# A Minibinder Against a Pseudomonas Phage Tail Protein

A phenylalanine projects from a short helix of this Pseudomonas phage tail protein, offering an aromatic face beside a strand whose backbone is available for hydrogen bonding. A 94-residue minibinder is modelled across this site.

Target sequence: MKIYFFAKTLGFDVVASANKAPPEGAVEISQAEYAELFAGQGVGKRIAANDNGAPILVDPAGPSPEQLISIERAWRDAELLKSDGLVTRHRDELESQAVTTLSDADYNALQAYRCDLRSWPKSRKFPAVADRPVLRMTSGTTGATVKRKRVRKPVQVTESV

Starting binder: GPKPLDDLEKALDTAKNRGLISDEDYQQYKNFGQYLRFLMDSIDLEIKAKRSPTGNAYRKHLKKYIIIFGKNAKDRRKVLREAEKLYEEVKKYI

Predicted starting complex, target first:
């Protein structure tokens, strides 16, 4: 069996020992090299290509830009979902003339936070975790200056436990 | 047979086409499934050649992990853990 590696895709092709020339863009590797590459993946390395197009082991990269976007969209969607129950509860309490669980100020902060969440994917700061919308409790406000855009911490709501 | 690996490849193709995994992750998982297929073929050749009396035990062990792969093809995180685990089991036979 012959084993070829393609630097363009980081892919392999395993063929029977045929009388064929190596495919274009391929580097042939031994069975021992093939096994070593997957041994390295088992201990947390990644397969990459060197400048000669040969396969090498490298330390794992962090999430790709596309993965960061996908993770951050999922976080935003989960935050909206967590807060849905609080909005519904507050509205039901008002309609029944009950004492509300959230103050008017905290409910307004929650609604502002939900607006920020809906707009988050369109922000120039997206998907930077440090720049996530943050729910701010008005009872804890010290008169801090509010910037046009600022980092907010994730919401800790009773439904999110 | 290699049916669980075929099912894994189909699930990976679907996940890539739906944008659930990156192209890099897709290629890494596909490469590992191909490596498992190579190990199966290599063991079968050694058994036919009567070069490894332990090859039958190794082949049975590897077939078990290929089946586990196929059953968990829709759970990407679980597929990764089982693939790493299978790789640790088999690397000592290569």
């Amino acid at each position: 069996m012959k084993i070829y590696f393609f630097a363009k895709t980081l892919g392999f092709d395993v063929v029977a020992s045929a009388n064929k020339a190596p495919p274009e863009g391929a580097v042939e590797i031994s069975q021992a090299e093939y096994a070593e590459l997957f041994a390295g993946q088992g201990v947390g390395k990644r397969i990459a290509a060197n400048d000669n197009g040969a396969p090498i082991l490298v330390d794992p990269a962090g999430p790709s830009p596309e993965q960061l976007i996908s993770i951050e969209r999922a976080w935003r969607d989960a935050e909206l979902l967590k807060s849905d129950g609080l909005v519904t509860r507050h509205r039901d309490e008002l309609e029944s003339q009950a004492v509300t669980t959230l103050s008017d100020a905290d409910y307004n902060a929650l609604q502002a936070y939900r607006c920020d969440l809906r707009s988050w994917p369109k922000s120039r700061k997206f998907p930077a975790v440090a720049d996530r919308p943050v729910l701010r409790m008005t009872s804890g406000t010290t008169g801090a200056t509010v910037k046009r855009k600022r980092v907010r911490k994730p919401v800790q709501v009773t439904e999110s436990v | 047979g290699p049916k669980p690996l075929d099912d894994l490849e189909k699930a990976l193709d679907t996940a890539k086409n739906r944008g659930l995994i990156s192209d890099e992750d897709y290629q890494q998982y596909k490469n590992f499934g191909q490596y498992l297929r190579f190990l199966m073929d290599s063991i079968d050749l050694e058994i036919k050649a009567k070069r490894s009396p332990t090859g039958n035990a190794y082949r049975k062990h590897l077939k078990k992990y290929i089946i586990i792969f196929g059953k968990n093809a829709k759970d990407r995180r679980k597929v990764l853990r089982e693939a790493e685990k299978l790789y640790e089991e088999v690397k000592k036979y290569i």

The binder's second helix forms the initial interface. Its Phe32, Tyr35 and Phe38 cover a largely nonpolar patch around target Tyr34 and Phe38, its Asn31 and Gln34 hydrogen-bond to the target's strand, and its Glu24 pairs with target Arg46. Each candidate is compared with the parent sequence, the best design up to that point. All structures and binding effects are computed estimates that await experimental testing.

## 1. N31V and F38W

With N31V and F38W, computed binding goes down sharply. In the parent sequence, binder Asn31 hydrogen-bonds to the backbone of target Leu10 and rests against target Phe12 and Phe38, while binder Phe38 lies among target Met1, Ile3, Gln31 and Tyr34. The candidate cannot be placed reliably. Valine has no side-chain hydrogen-bonding group and tryptophan may be too bulky, so either could be responsible.

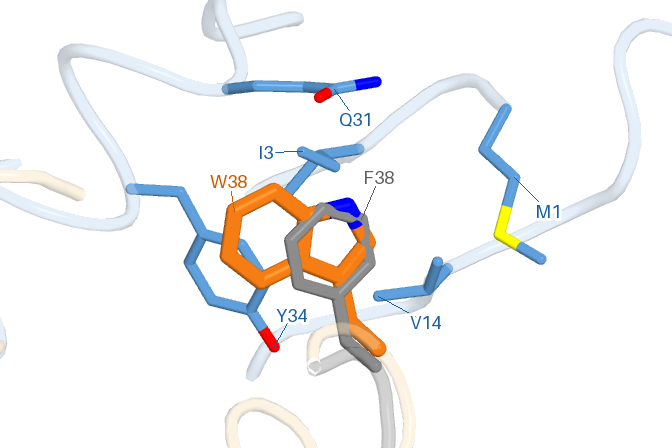
F38W overlaid on the parent's pose, with the old side chain gray, the new one orange and target Met1, Ile3, Val14, Gln31 and Tyr34 blue. Here and below, any dashes link polar atoms that lie close in one sampled model; the discussion ignores those that don't recur across predictions.

## 2. E24W, N31W and Y35V

The candidate carrying E24W, N31W and Y35V badly underperforms in silico, and no dependable binding mode emerges. The binder gives up the charge that pairs with target Arg46, the amide that bonds to target Leu10, and the ring that covers target Tyr34, Ala35 and Phe38. Added bulk apparently cannot replace this matched chemistry, although the individual costs are unresolved.

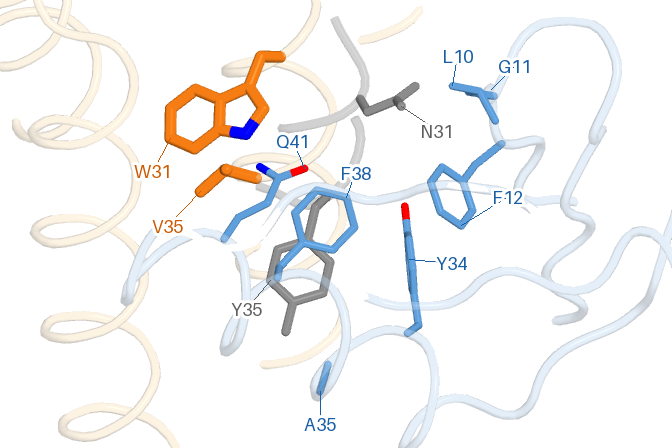
N31W and Y35V overlaid on the parent's pose, near target Leu10, Phe12, Tyr34, Ala35 and Phe38.

## 3. Q28I and Y87W

Combining Q28I with Y87W is expected to hurt severely. Binder Gln28 only grazes target Gln41 and Arg46, and binder Tyr87, in the fourth helix, scarcely reaches target Ala35. Such marginal contacts do not explain why the candidate loses a well-defined position. Isoleucine may suit the polar rim poorly, or tryptophan may disturb the binder's own packing.

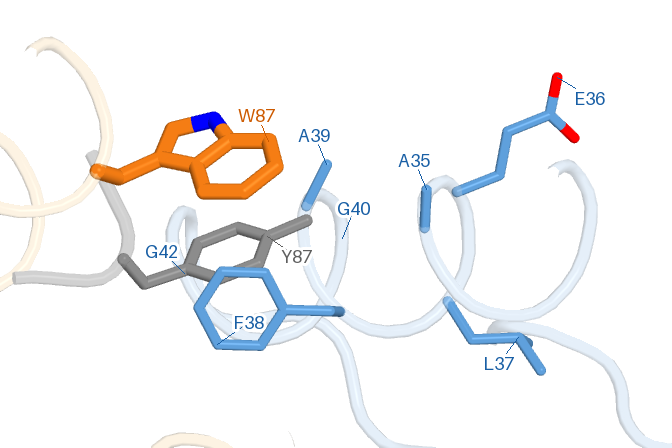
Y87W beside target Ala35, Phe38, Ala39 and their neighbours.

## 4. N31L and Q34F

After N31L and Q34F, the modelled interface deteriorates drastically. Binder Asn31 and Gln34, about a helical turn apart, hydrogen-bond to the backbone of target Leu10 and Phe12 respectively. Their replacements cannot do so, and the candidate's placement becomes uncertain. A likely reason is that covering backbone polar groups strips away their water, a cost that nonpolar side chains cannot repay with new hydrogen bonds.

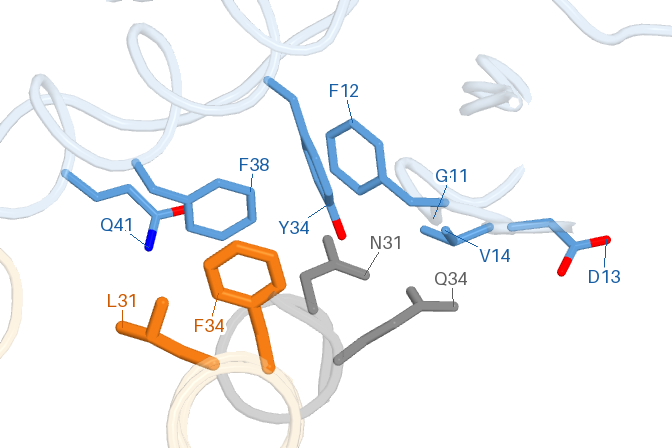
N31L and Q34F overlaid on the parent's pose, near target Gly11, Phe12, Val14, Tyr34 and Phe38.

## 5. G33L and E88K

G33L and E88K leave computed binding essentially unchanged. Neither binder position, in the second and fourth helices respectively, engages the target consistently before or after substitution. Added bulk and a charge reversal seem tolerable away from the contact face, but they are not carried forward.

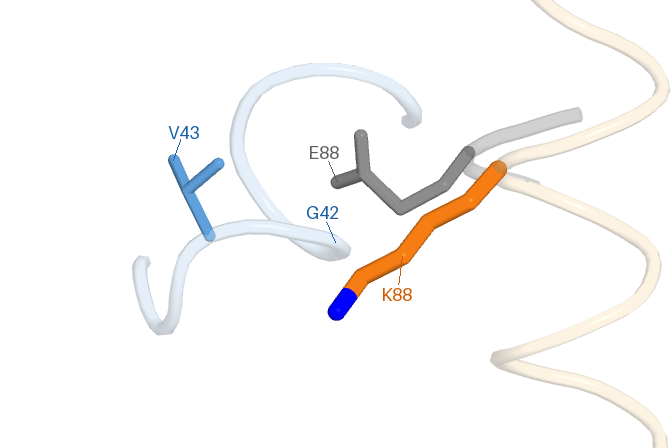
E88K with target Gly42 and Val43.

## 6. Q34L and Y35M

With Q34L and Y35M, the candidate underperforms in silico by a wide margin and has no trustworthy bound arrangement. Leucine cannot reproduce the hydrogen bond from binder Gln34 to the backbone of target Phe12. Methionine is hydrophobic, but its flexible chain may be a poor substitute for the broad ring of binder Tyr35 against target Tyr34, Ala35 and Phe38.

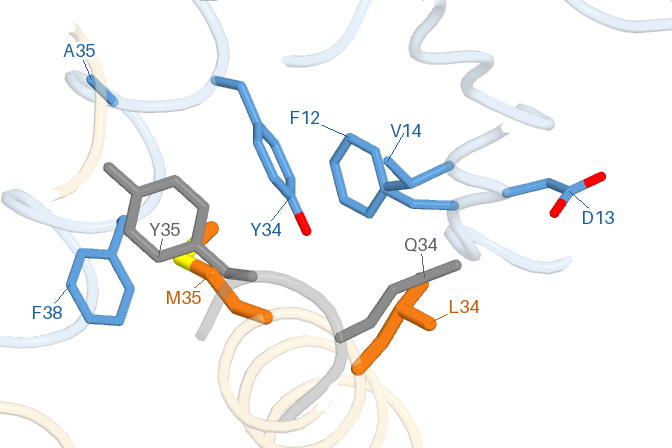
Q34L and Y35M among target Phe12, Val14, Tyr34, Ala35 and Phe38.

## 7. F38V and E88A

Computed binding holds steady with F38V and E88A, so the parent sequence stays. The binder shifts, and its Val38 keeps contact with target Met1 and Tyr34 while exchanging target Ile3 and Gln31 for Val14. Binder position 88 remains outside the interface. This nonpolar patch appears able to accept a smaller hydrophobic side chain in place of a ring.

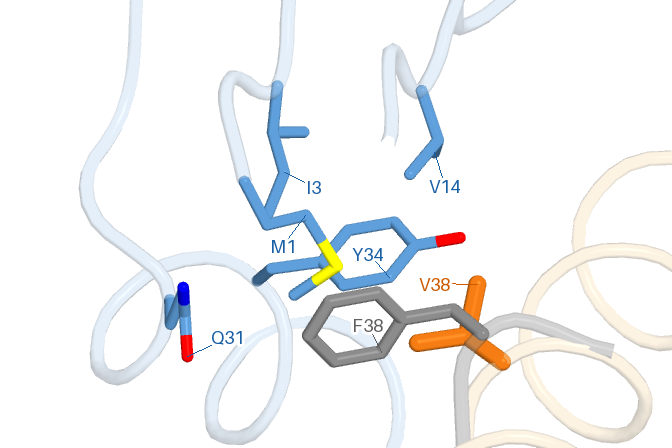
F38V with target Met1, Ile3, Val14, Gln31 and Tyr34.

## 8. F32W and E88D

The pair F32W and E88D is expected neither to help nor to hurt, and is not retained. Binder Trp32 lies against target Phe38, as phenylalanine does, and also reaches target Gln41. However, the binder moves and its Gln27 leaves target Leu10, perhaps cancelling the gain. Binder position 88 again has no lasting contact.

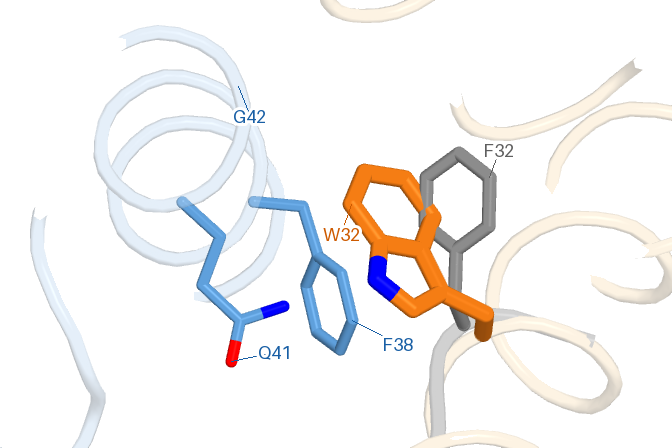
F32W beside target Phe38, Gln41 and Gly42.

## 9. I67S and I94L

A candidate with I67S and I94L performs about as well in silico as the parent sequence, which is kept. Both binder positions lie in loops and lack persistent target contacts with either side chain. Elsewhere, binder Gln28 settles against target Gln41, without evident benefit.

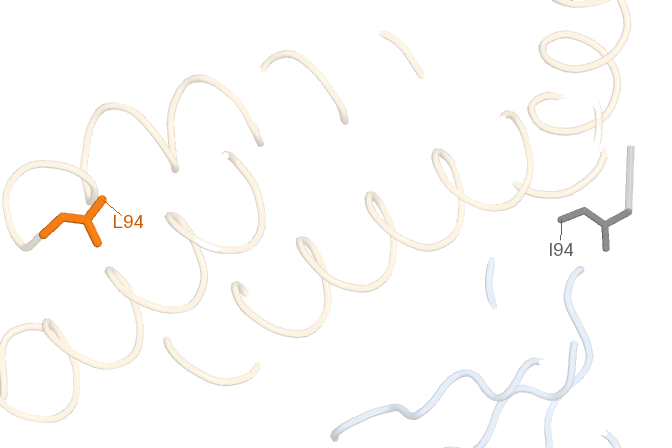
I94L with the old binder overlaid on the new pose and no target residue close enough to draw.

## 10. G1S, I68S and F69Q

With G1S, I68S and F69Q, computed binding goes up, and this candidate becomes the parent sequence. None of these binder loop positions previously holds a stable target contact. Now the binder repositions, its Gln69 rests against target Gln31 and its Ser68 brushes the same residue, while its Ser1 stays uninvolved. A more polar loop may suit the target's glutamine, but no single substitution can take the credit.

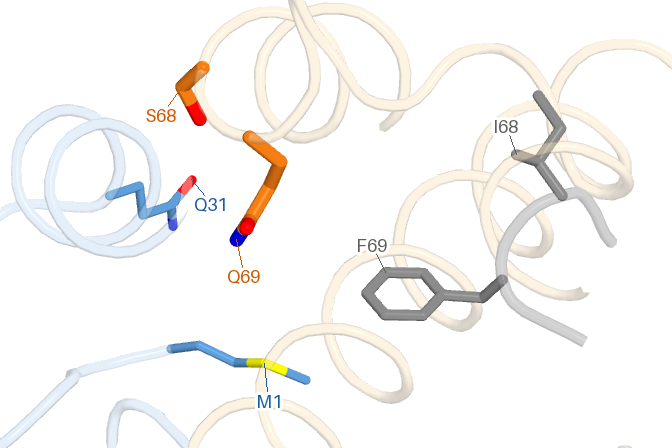
F69Q and I68S near target Met1 and Gln31, with the old binder overlaid on the new pose.

## 11. N31V and Q69G

Introducing N31V and Q69G is expected to hurt greatly, and leaves the bound orientation unresolved. Glycine removes the binder side chain that meets target Gln31, while valine removes the amide that bonds to target Leu10. N31V has now accompanied a steep decline with different partners, which casts suspicion on it without isolating its effect.

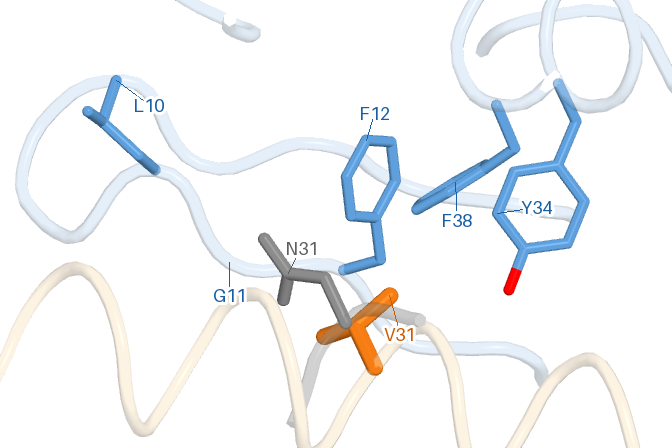
N31V overlaid on the parent's pose, near target Leu10, Gly11, Phe12, Tyr34 and Phe38.

## 12. F32R and S68I

F32R, together with the reversion S68I, outperforms the parent sequence in silico, and both are carried forward. Binder Arg32 preserves the contact with target Phe38 and adds target Gln41. Arginine plausibly fits this boundary because its long stem can lie against a ring while its charged tip stays in polar surroundings.

Binder Ile68 loses serine's faint contact with target Gln31, and binder Gln69 also withdraws. Instead, the backbones of binder Lys64 and Ile67 hydrogen-bond to that glutamine, with Ile67 nestling against it too. The gain could arise in either region.

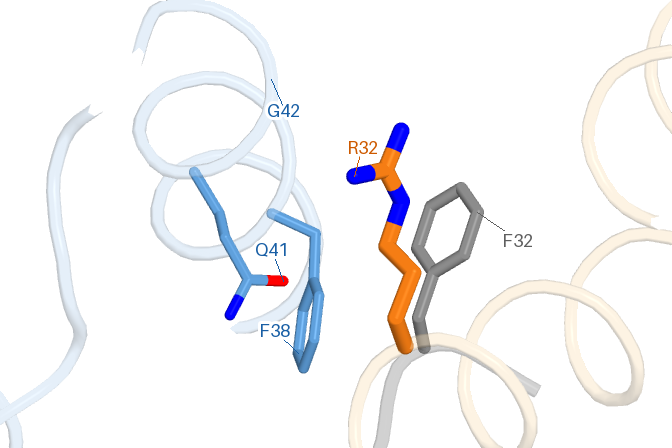
F32R beside target Phe38, Gln41 and Gly42.

## 13. R32D and H61L

Under R32D and H61L, the modelled interface deteriorates severely. Binder Asp32 hardly reaches target Phe38 and Gln41, and binder position 61, in the third helix, remains apart from the target. The binder shifts, losing its Gln27 contact with target Leu10 and its backbone hydrogen bonds to target Gln31. Since phenylalanine, tryptophan and arginine are all accommodated at position 32, aspartate probably offers too little reach and nonpolar surface, though H61L may contribute.

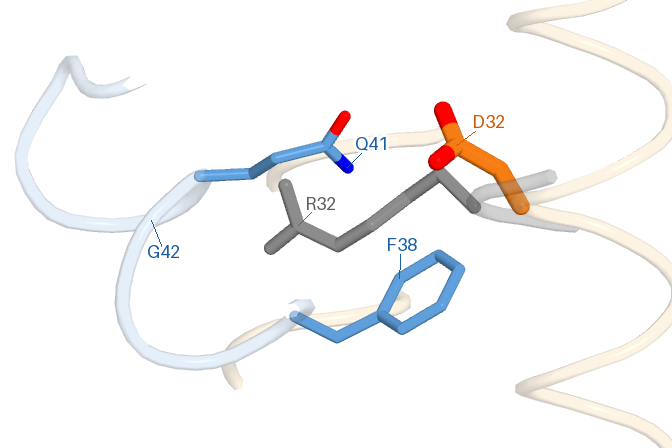
R32D with target Phe38, Gln41 and Gly42.

## 14. N31W and Y35V

Computed binding goes down steeply with N31W and Y35V. The binder adopts a different pose altogether. Its Trp31 abandons the strand for target Pro60, Gly62 and Pro63, bonding to the backbone of target Ala61, while its Val35 merely skims target Gly44 and Pro60. These contacts probably reflect displacement from a site that no longer fits. As binder Glu24 is intact here, the pair is damaging even without E24W.

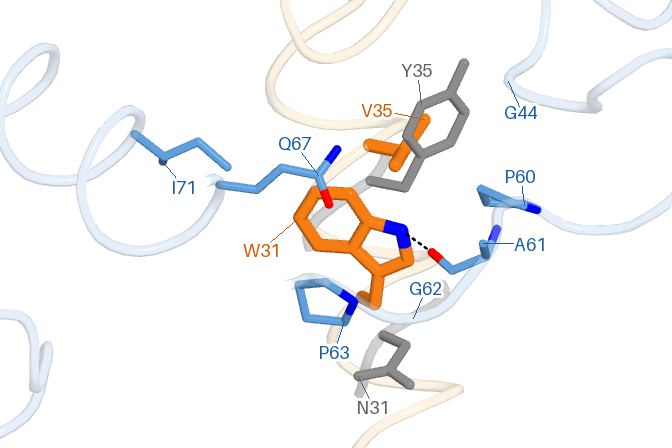
N31W and Y35V near target Gly44, Pro60, Ala61, Gly62 and Pro63, with the old binder overlaid on the new pose.

## 15. Q27M and Q34V

The Q27M and Q34V candidate underperforms heavily in silico. Binder Gln27 lies along target Leu10 and Gly11, whereas Met27 makes only glancing contact with target Thr9 and Gly11. Binder Val34 loses the hydrogen bond to target Phe12 and sits loosely near it. Binder Ile66 gains contact with target Gln31 as binder Lys64 loses its bond there. The result again suggests that the strand prefers amide side chains.

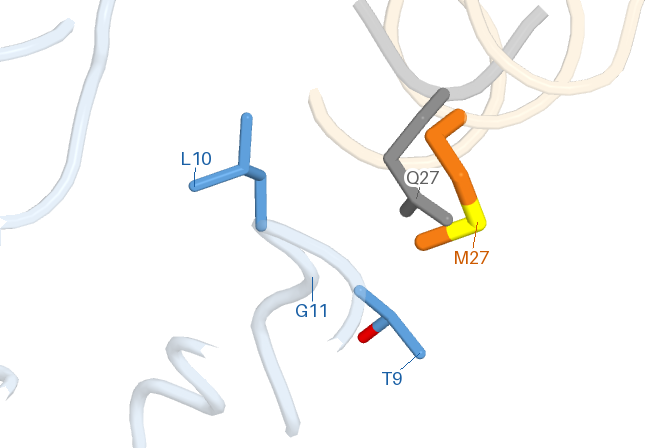
Q27M beside target Thr9, Leu10 and Gly11.

## 16. L20G and H61E

With L20G and H61E, the modelled interface improves, and both enter the parent sequence. Neither binder position contacts the target steadily before or after, so the effect appears indirect. Binder Gln28 gains a backbone hydrogen bond to target Gln41 and settles against target Arg46 and Ile47. Meanwhile, binder Asn31 leaves target Phe38, and binder Ile67 loses its bond to target Gln31. Glycine in the preceding loop might let the second helix reseat, but the contacts do not establish a cause.

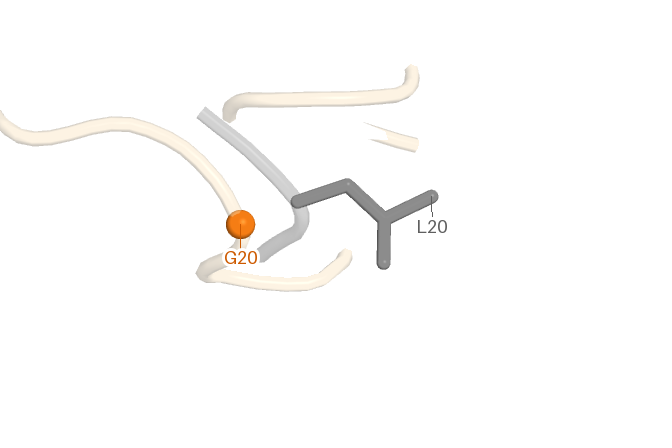
L20G, with no target residue near enough to draw.

## 17. E46Y and Y65F

Pairing E46Y with Y65F is expected to hurt. Binder position 46 stays off the target, while loop position 65, now without its hydroxyl, moves from target Met1 to Gln31. Binder Asn31 regains target Phe38, but binder Asp25 loses its salt bridge to target Arg46, and binder Gln28 loses both its Arg46 contact and its bond to target Gln41. These distant losses may account for the decline, though their link to the substitutions is unclear.

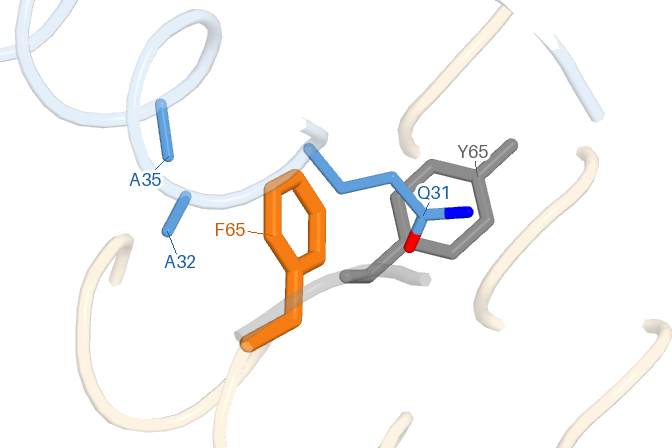
Y65F near target Gln31, Ala32 and Ala35, with the old binder overlaid on the new pose.

## 18. Q28H and L36K

Q28H and L36K send computed binding far down, with no credible placement on the target. In the parent sequence, binder Gln28 engages target Gln41 and Arg46 and hydrogen-bonds to the backbone of target Ile47, while binder Leu36 leans on target Phe38. Histidine may miss the glutamine's bonding geometry, and lysine may bring an unpaired charge into a nonpolar contact.

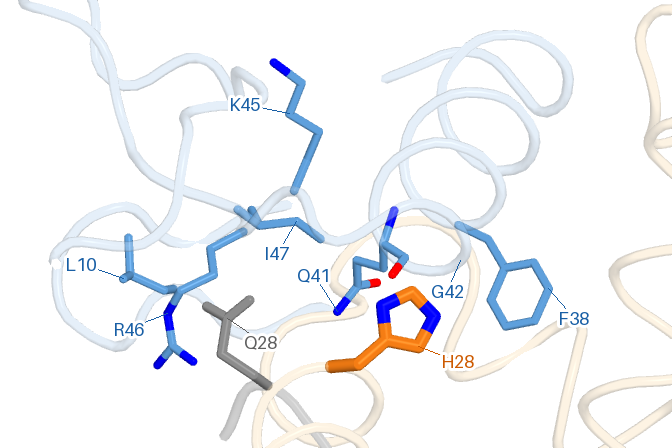
Q28H overlaid on the parent's pose, near target Phe38, Gln41, Arg46 and Ile47.

## What the target asks of a binder

Candidate 16 is the best design overall and far outperforms the starting binder in silico. It carries G1S, L20G, F32R, H61E and F69Q.

Final sequence: SPKPLDDLEKALDTAKNRGGISDEDYQQYKNRGQYLRFLMDSIDLEIKAKRSPTGNAYRKELKKYIIIQGKNAKDRRKVLREAEKLYEEVKKYI

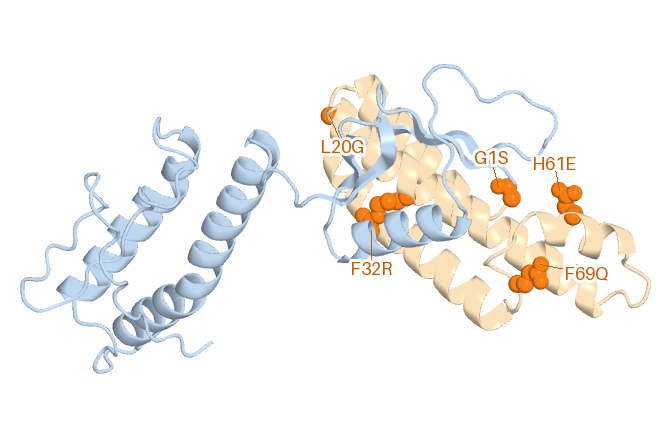
The final complex, with the target pale blue, the binder pale orange and side chains that differ from the start shown as orange spheres.

The predictions favor a helix that offers amides to the target's backbone. Binder Asn31 bonds to target Leu10, binder Gln34 to target Phe12 and binder Gln28 to target Ile47, with binder Gln27 lying along the strand. Nearby, the acidic binder Asp25 complements target Arg46.

Over the target's aromatic patch, they favor a ring at binder position 35 and hydrophobic side chains at 36 and 38, the latter tolerating valine. Binder position 32 appears to need a large side chain that reaches target Phe38, with arginine also meeting target Gln41. Binder residues 64 to 67 complete the interface around target Met1, Gln31 and Ala32, through backbone hydrogen bonds and close packing.

The changes to avoid are nonpolar replacements for the strand-facing amides, loss of the ring at binder position 35, a short acid at 32, and possibly any replacement of Gln28 or a charge at 36. Because every candidate combines substitutions, these preferences remain inferences, best supported at binder positions 31, 34 and 35, where different combinations repeatedly lower predicted binding.